Designing a minibinder against UPF0102 protein WM2015_2230

The target was UPF0102 protein WM2015_2230 from Pseudomonadota.

Target sequence: MSTLRARLGEAGEREAETYLIGQGLKLVDRNYRCRAGEIDLVMLGRGEDEVEVLVFVEVRLRGAGAQVSALESVDEHKQRRLILAARHFLMEHPDWNEHPCRFDVIALDTASDRLRWVPDAFET

Starting binder sequence: SEEDEEEAAALVRTNQRISDAKAELREVAANPRDRAAMEEDRETIEELYRAQLELRRSPRFRRLMRNPELRRNYFELMRLLRRLLR

Predicted starting complex, target first:
Amino acid sequence: MSTLRARLGEAGEREAETYLIGQGLKLVDRNYRCRAGEIDLVMLGRGEDEVEVLVFVEVRLRGAGAQVSALESVDEHKQRRLILAARHFLMEHPDWNEHPCRFDVIALDTASDRLRWVPDAFET
Amino acid sequence: SEEDEEEAAALVRTNQRISDAKAELREVAANPRDRAAMEEDRETIEELYRAQLELRRSPRFRRLMRNPELRRNYFELMRLLRRLLR
Repeated sequence: MSTLRARLGEAGEREAETYLIGQGLKLVDRNYRCRAGEIDLVMLGRGEDEVEVLVFVEVRLRGAGAQVSALESVDEHKQRRLILAARHFLMEHPDWNEHPCRFDVIALDTASDRLRWVPDAFET
Repeated sequence: SEEDEEEAAALVRTNQRISDAKAELREVAANPRDRAAMEEDRETIEELYRAQLELRRSPRFRRLMRNPELRRNYFELMRLLRRLLR
């Protein structure tokens, strides 16, 4: 049986997925795991000139694994692991190998209606 | 009005999140596991409780709390969190 943190995380990931689908993105994969790390959601979006873009999404939950402020190297470590996991995903799925990619963050509160979608979060 | 519709939607979403959190907390409480997993769950409950104290200071959240159904649901969540931290 999974931990409370994992259970609350799964609920938040489903909400984030529903939100992104409502924004026009399509689901490619959920909860991808490899030796280097994991990716909460892999989505297909559209960038400039209607070019398909593979979007790797990190879902963050305030109140069940809350971030108080982004002053710590923990965010840099997580970012690096997400990038490595994305590389593994692309190696296992050669059909996606030529797609442009980006990393998005969705931040949720456990007990409020707030949702923040930060597209292209790692290089803005 | 658009503002009324947005506030109603926010109320529904918030109420659902509180209900979901309560359900997960009750599930964990009803299904004891090994000591390491229980200790991790306690840390998560402590974090959630502290986050709720901060959330209550939010003017946006306080406006939603005017709704008596949401307020009751939220107080039930807070009661549950306090019980589990004992």

All structures and outcomes here were computed rather than measured, so they remain unverified predictions.

1. In A21T+D41V+L55F, binder Ala21 had grazed target Leu8 and Thr110, Asp41 had touched target Leu4 and hydrogen-bonded to its backbone, and Leu55 had rested against target Ala111 and Ser112. The variant ranked worse than the start and was dropped. No reliable pose emerged, though valine, a poor helix former, may have suited position 41 badly.

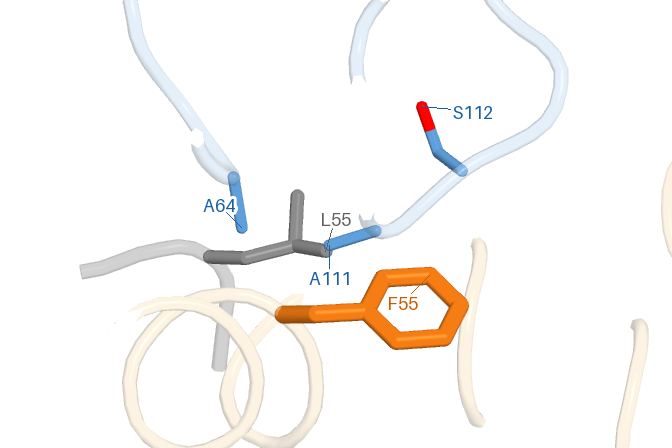
L55F near target Ala64, Ala111 and Ser112, with the old side chain gray, the new one orange and target residues blue. Each close-up shows one of several predicted models, with close polar atoms joined by dashes; some don't hold up in repeat predictions, and the text doesn't count them.

2. V28N+L48G+R60A altered three helices. Binder Val28 had touched target Leu4, Leu48 had met target Gly63 and Thr110, and Arg60 had formed a salt bridge with target Asp113. The set was predicted to diminish binding greatly. Its placement was uncertain; losing two hydrophobic side chains and putting flexible glycine in a helix were plausible causes.

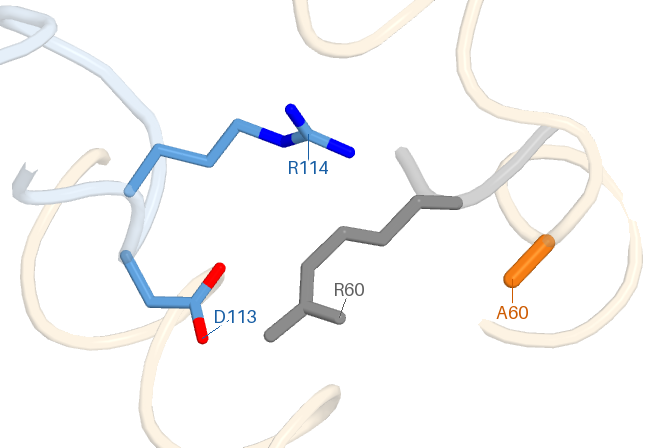
R60A, overlaid on the earlier pose, near target Asp113 and Arg114.

3. N15Q+E24I+F75R changed one interface residue: binder Glu24, in helix 1, had lain against target Arg7 and Leu8 and paired with the arginine's charge. Binder Asn15 and Phe75 had no lasting contacts. This variant ranked better and became the best design so far. Ile24 kept both neighbors, while binder Glu27 took over the salt bridge. Isoleucine probably suited the leucine and the arginine's hydrocarbon stem, although its effect was not isolated.

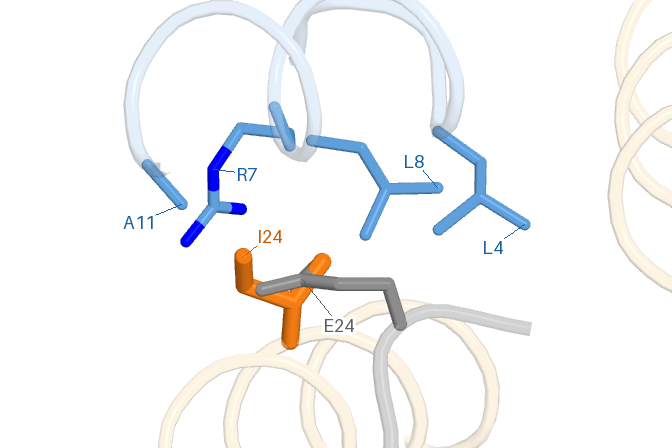
E24I among target Leu4, Arg7, Leu8 and Ala11.

4. E27L+A51P+Q52V replaced binder Glu27, the partner of target Arg7, along with Ala51, which touched target Ala64, and Gln52, which had no regular partner. It ranked far worse than variant 3 and could not be placed reliably. Leucine could not keep the salt bridge, and proline probably distorted helix 2.

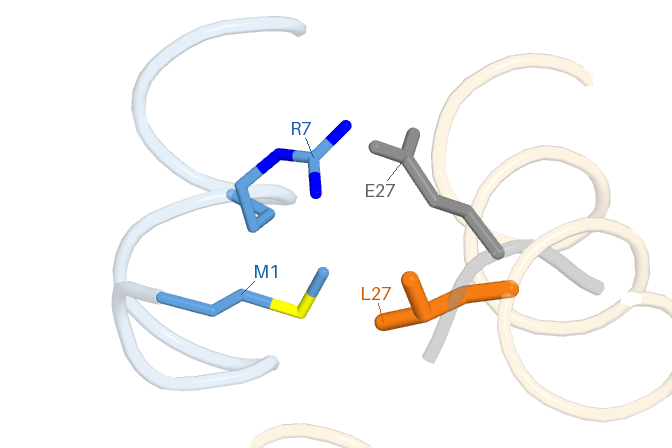
E27L, overlaid on the earlier pose, near target Met1 and Arg7.

5. D41E+L48F+E54Y enlarged three residues of binder helix 2. Asp41 had held target Leu4, Leu48 had skimmed target Leu8 and Thr110, and Glu54 had just reached target Ala64. The ranking hardly moved, so variant 3 stayed. Glu41 hydrogen-bonded to target Ser2 and the backbone of Thr3 and Leu4, while Phe48 settled against target Leu8 and Thr110. There was apparently room for larger side chains, but added contact brought no net gain.

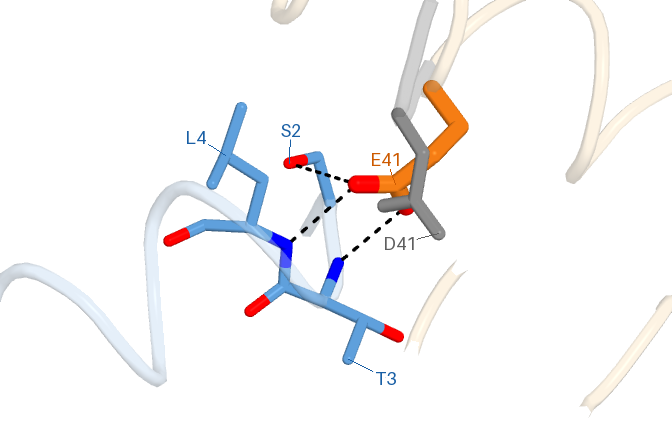
D41E beside target Ser2, Thr3 and Leu4.

6. Before I24K+D41N+A51I, binder Ile24 had covered target Arg7 and Leu8, Asp41 had held target Leu4, and Ala51 had met target Ala64. Together the substitutions were predicted to diminish binding sharply. The model found no dependable pose; repulsion between the new lysine and target Arg7 was one possible reason.

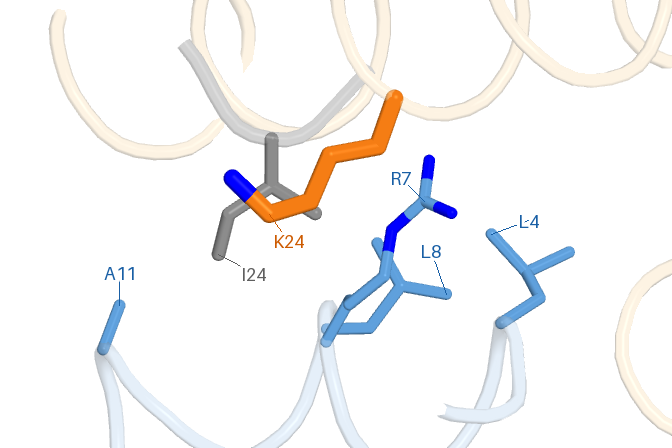
I24K with target Leu4, Arg7, Leu8 and Ala11.

7. D20I+D41M+E54W exchanged three acidic binder residues for hydrophobic ones. Asp20 had no stable contact, Asp41 had bonded to the backbone of target Leu4, and Glu54 had brushed target Ala64. The result ranked far worse, with an unresolved pose. Methionine may have been a poor match for the polar target backbone near binder position 41.

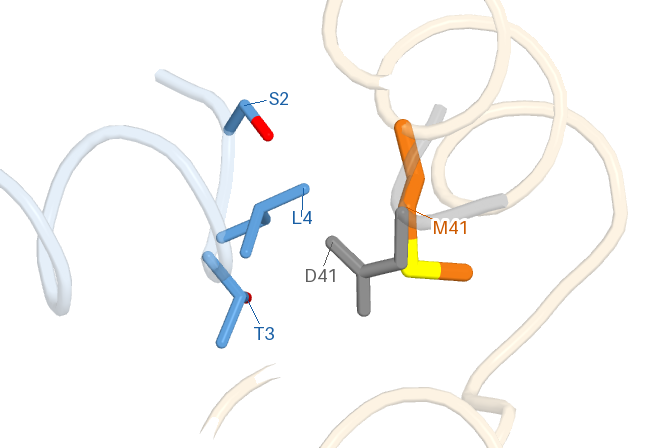
D41M next to target Ser2, Thr3 and Leu4.

8. S1G+Q16I+Q52E involved only binder residues without persistent target contacts. It was predicted to diminish binding relative to variant 3. Glu52 now touched target Ala111, while the other two positions stayed out of contact. These contacts did not explain the decline.

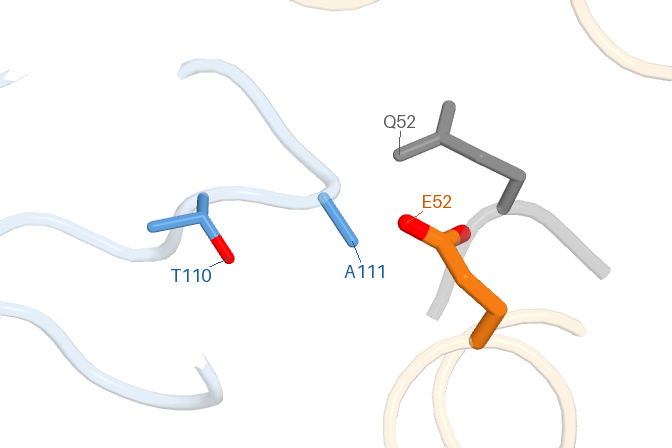
Q52E near target Thr110 and Ala111.

9. In R33P+D41Q+A51L, binder loop residue Arg33 had grazed target Met1 through Leu4, Asp41 had bonded to target Leu4, and Ala51 had touched target Ala64. The variant ranked about level and was not kept. Pro33 made no lasting contact, Leu51 reached target Gly63 and Ala64, and Gln41 still touched target Leu4 without the hydrogen bond. That bond therefore seemed dispensable, or its loss was offset.

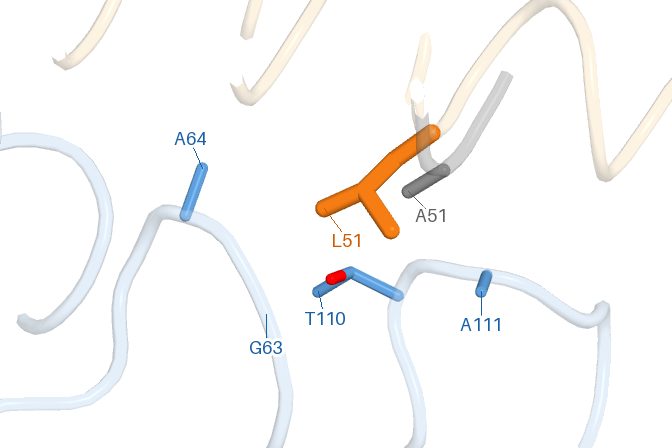
A51L with target Gly63, Ala64, Thr110 and Ala111.

10. R17A+E46R+R56G shortened binder Arg17 in helix 1, which had made a salt bridge with target Glu15 and a hydrogen bond to the backbone of target Ser112. Binder Glu46 and Arg56 had no regular partners. The combination was predicted to boost binding greatly and became the best design so far. Ala17 only brushed target Glu15 and Arg114, but the pose shifted: binder Arg13 met target Tyr19, Ala51 met target Arg62, and Gln52 hydrogen-bonded to target Asp109. Binder Glu40 and Leu55 gave up their packing against target Thr3 and Ala111, respectively. Removing the long arginine may have let the helices reseat, although Arg46 and Gly56 could have contributed without touching the target.

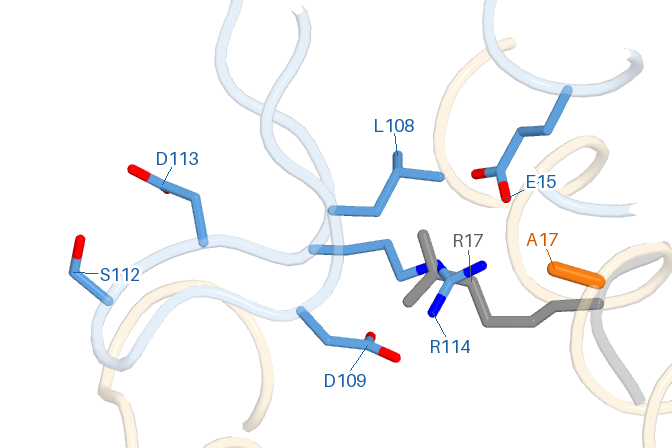
R17A near target Glu15, Asp109, Ser112 and Arg114.

11. E6M+E27G+E40S was built on variant 10, where binder Glu6 had no stable contact, Glu27 paired with target Arg7, and Glu40 skimmed target Thr3. It ranked worse. None of the new residues engaged the target, and distant contacts also vanished, including binder Arg13 with target Glu15. Glycine at position 27 removed the salt bridge and may have loosened helix 1.

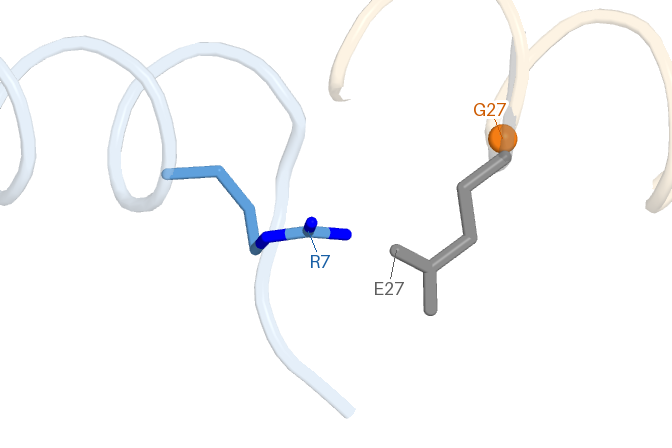
E27G beside target Arg7.

12. L25H+D41F+S58D changed binder Leu25 and Asp41, both against target Leu4, and loop residue Ser58, which hydrogen-bonded to the backbone of target Ser112. A far worse ranking followed, with no trustworthy pose. Two rings may have crowded target Leu4, and Asp58 may have been repelled by target Asp113.

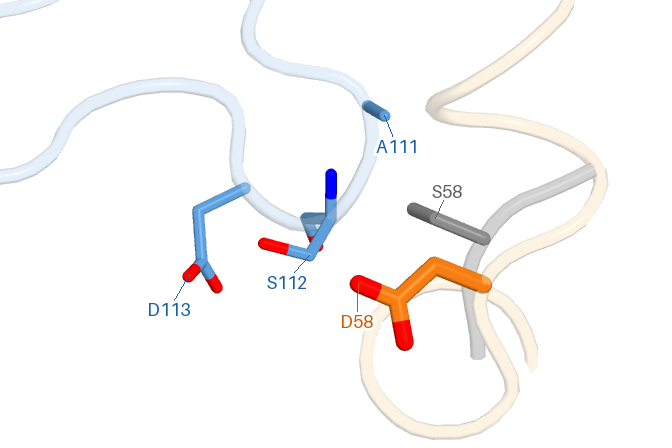
S58D, overlaid on the earlier pose, near target Ala111, Ser112 and Asp113.

13. In Q16I+I24L+L55N, binder Gln16 had no steady partner, Ile24 had covered target Arg7 and Leu8, and Leu55 had lain against target Asp113 and Arg114. The set was predicted to diminish binding strongly. Leu24 kept the same neighbors, but Asn55 scarcely reached the target loop, and a shift in pose separated binder Arg13 from target Glu15 and Tyr19. Lost packing at position 55 was a plausible cause, though side-chain shape at 24 may also have mattered.

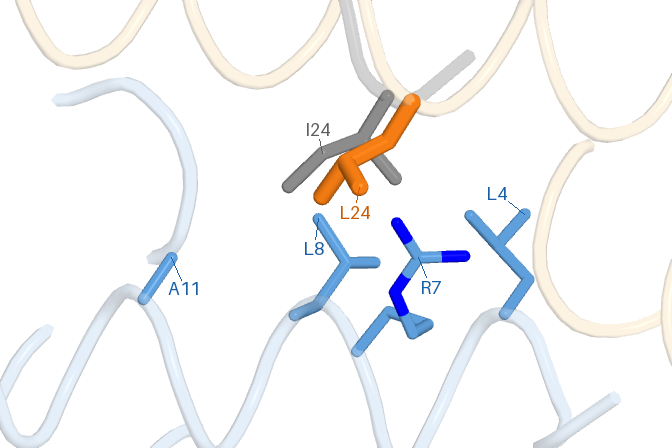
I24L among target Leu4, Arg7, Leu8 and Ala11.

14. S1D+V28N+D41N altered the binder's free end and two residues touching target Leu4, Val28 and Asp41. It ranked far worse than variant 10, and its position on the target was uncertain. As in variant 2, polar asparagine at 28 probably made a poor neighbor for the target leucine, but V28N was never tested alone.

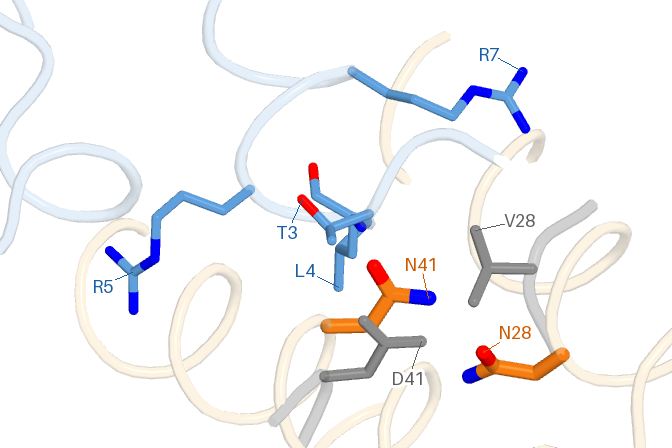
D41N and V28N, overlaid on the earlier pose, near target Thr3, Leu4, Arg5 and Arg7.

15. Before I24Q+R33E+E47F, binder Ile24 had touched target Arg7 and Leu8, Arg33 had met target Met1, and Glu47 had paired with target Arg5 beside Gly63. These substitutions were predicted to diminish binding severely. The binder adopted a different pose, with Gln24 hydrogen-bonded to target Arg7, Glu33 disengaged, and Phe47 against target Leu61, Leu108 and the following loop. The new aromatic contacts apparently could not replace the earlier arrangement.

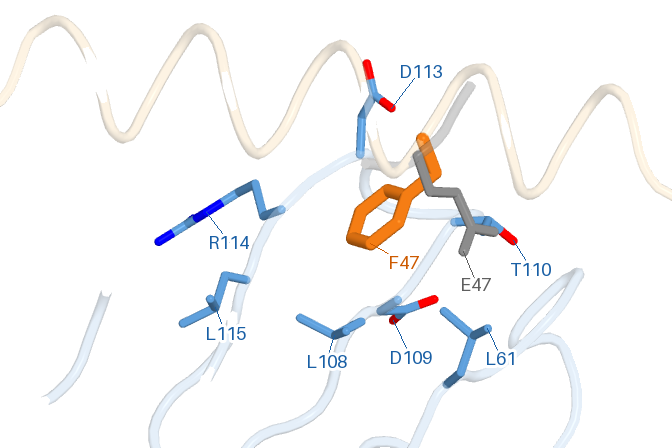
E47F near target Leu61, Leu108 and Arg114, with the old binder overlaid on the new pose.

16. I24A+Q52H+F61Y replaced binder Ile24, which lay on target Arg7 and Leu8, Gln52, which bonded to target Asp109, and Phe61, which had no lasting contact. The variant ranked far worse. Ala24 barely reached the target helix, His52 moved to target Ala111, and the shifted binder lost its Arg13 contacts. Less hydrophobic bulk at 24 and the missing hydrogen bond may both have unseated it.

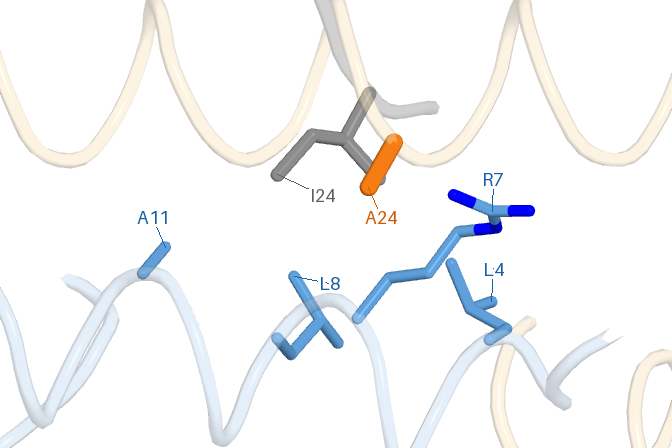
I24A facing target Leu4, Arg7, Leu8 and Ala11.

17. In S1G+D41E+T44S, binder Ser1 had been free, Asp41 had held target Leu4, and Thr44 had touched target Leu4 and Arg5, hydrogen-bonding to the latter. The trio was predicted to diminish binding greatly. Glu41 and Ser44 both made hydrogen bonds near the target's N-terminus, but the pose shifted and binder Arg13 left target Glu15 and Tyr19. Since variant 5 had tolerated D41E, the loss of threonine's methyl group was suspect, although glutamate might have fitted the newer pose less well.

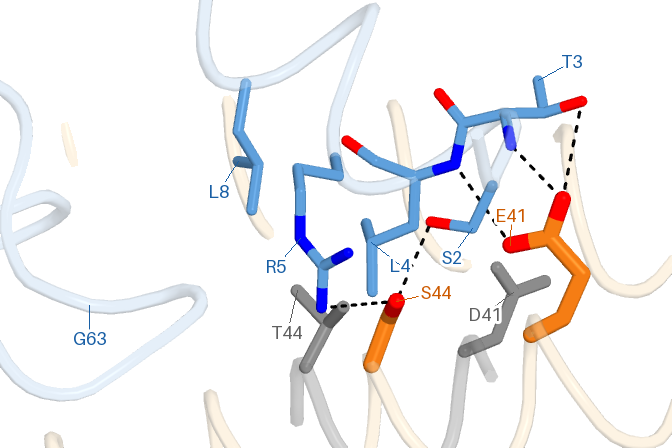
T44S and D41E around target Ser2, Thr3, Leu4 and Arg5.

18. E27D+T44V+R60E changed three polar binder contacts: Glu27 with target Arg7, Thr44 with target Arg5, and Arg60 with target Asp113. Predicted binding was essentially unchanged, and variant 10 remained the best design so far. Asp27 kept the salt bridge, and Val44 still lay against target Leu4 and Arg5. The hydrogen bonds from binder positions 41 and 44 disappeared, and Glu60 sat near the like-charged target Asp113. Packing at 44 thus seemed more important than those bonds or the charge at 60.

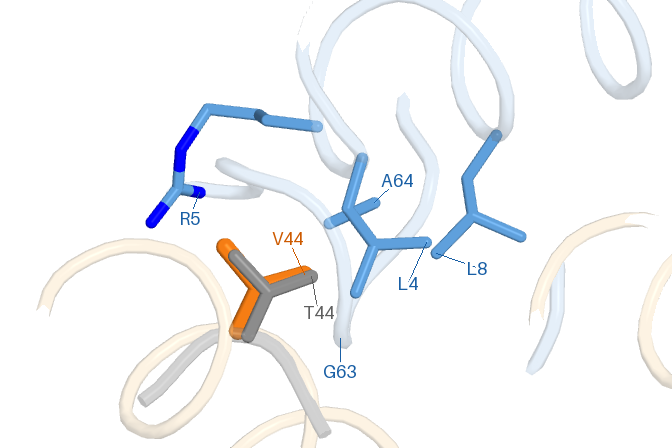
T44V beside target Leu4, Arg5 and Leu8.

19. I45E+E47S+R60P replaced binder Ile45, which touched target Leu4, and binder Glu47 and Arg60, which formed salt bridges with target Arg5 and Asp113, respectively. It ranked far worse and gave no credible pose. Placing a charge against the target leucine was probably costly, and losing the acid at 47 or adding proline to helix 3 may have compounded it.

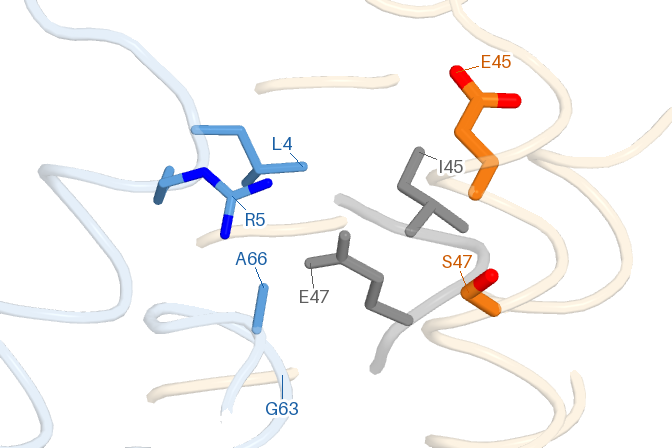
E47S and I45E, overlaid on the earlier pose, near target Leu4, Arg5, Gly63 and Ala66.

The best design overall was variant 10, which carried N15Q+R17A+E24I+E46R+R56G+F75R. It ranked far better than the start, and its interface was predicted with confidence.

Final binder sequence: SEEDEEEAAALVRTQQAISDAKAILREVAANPRDRAAMEEDRETIRELYRAQLELGRSPRFRRLMRNPELRRNYRELMRLLRRLLR

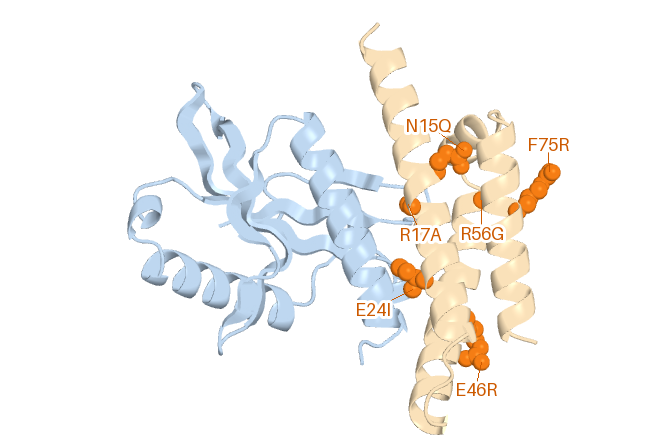
The final complex, with the target pale blue, the binder pale orange and side chains changed from the start as orange spheres.

The predictions favored a hydrophobic cradle for target Leu4, built from binder Leu25, Val28 and Ile45, with threonine or valine at 44. Beside it, they favored isoleucine at 24 against target Arg7 and Leu8, and acidic residues at 27 and 47 for target Arg7 and Arg5. Binder position 41 retained aspartate; glutamate and glutamine were tolerated in the earlier pose.

Elsewhere, the favored design combined a small residue at binder position 17 with Arg13 against target Glu15 and Tyr19. Binder Ala51 and acidic Glu54 met target Arg62, polar Gln52 bonded to target Asp109, and Leu55 and Ser58 held the target loop from Ser112 to Arg114.

The predictions disfavored polar replacements for the hydrophobic residues around target Leu4, asparagine or hydrophobic residues at binder position 41, and glycine or proline at helical positions touching the target. Extra contacts did not help when the binder slid from its favored pose. Because substitutions always came in groups, these preferences remained inferences.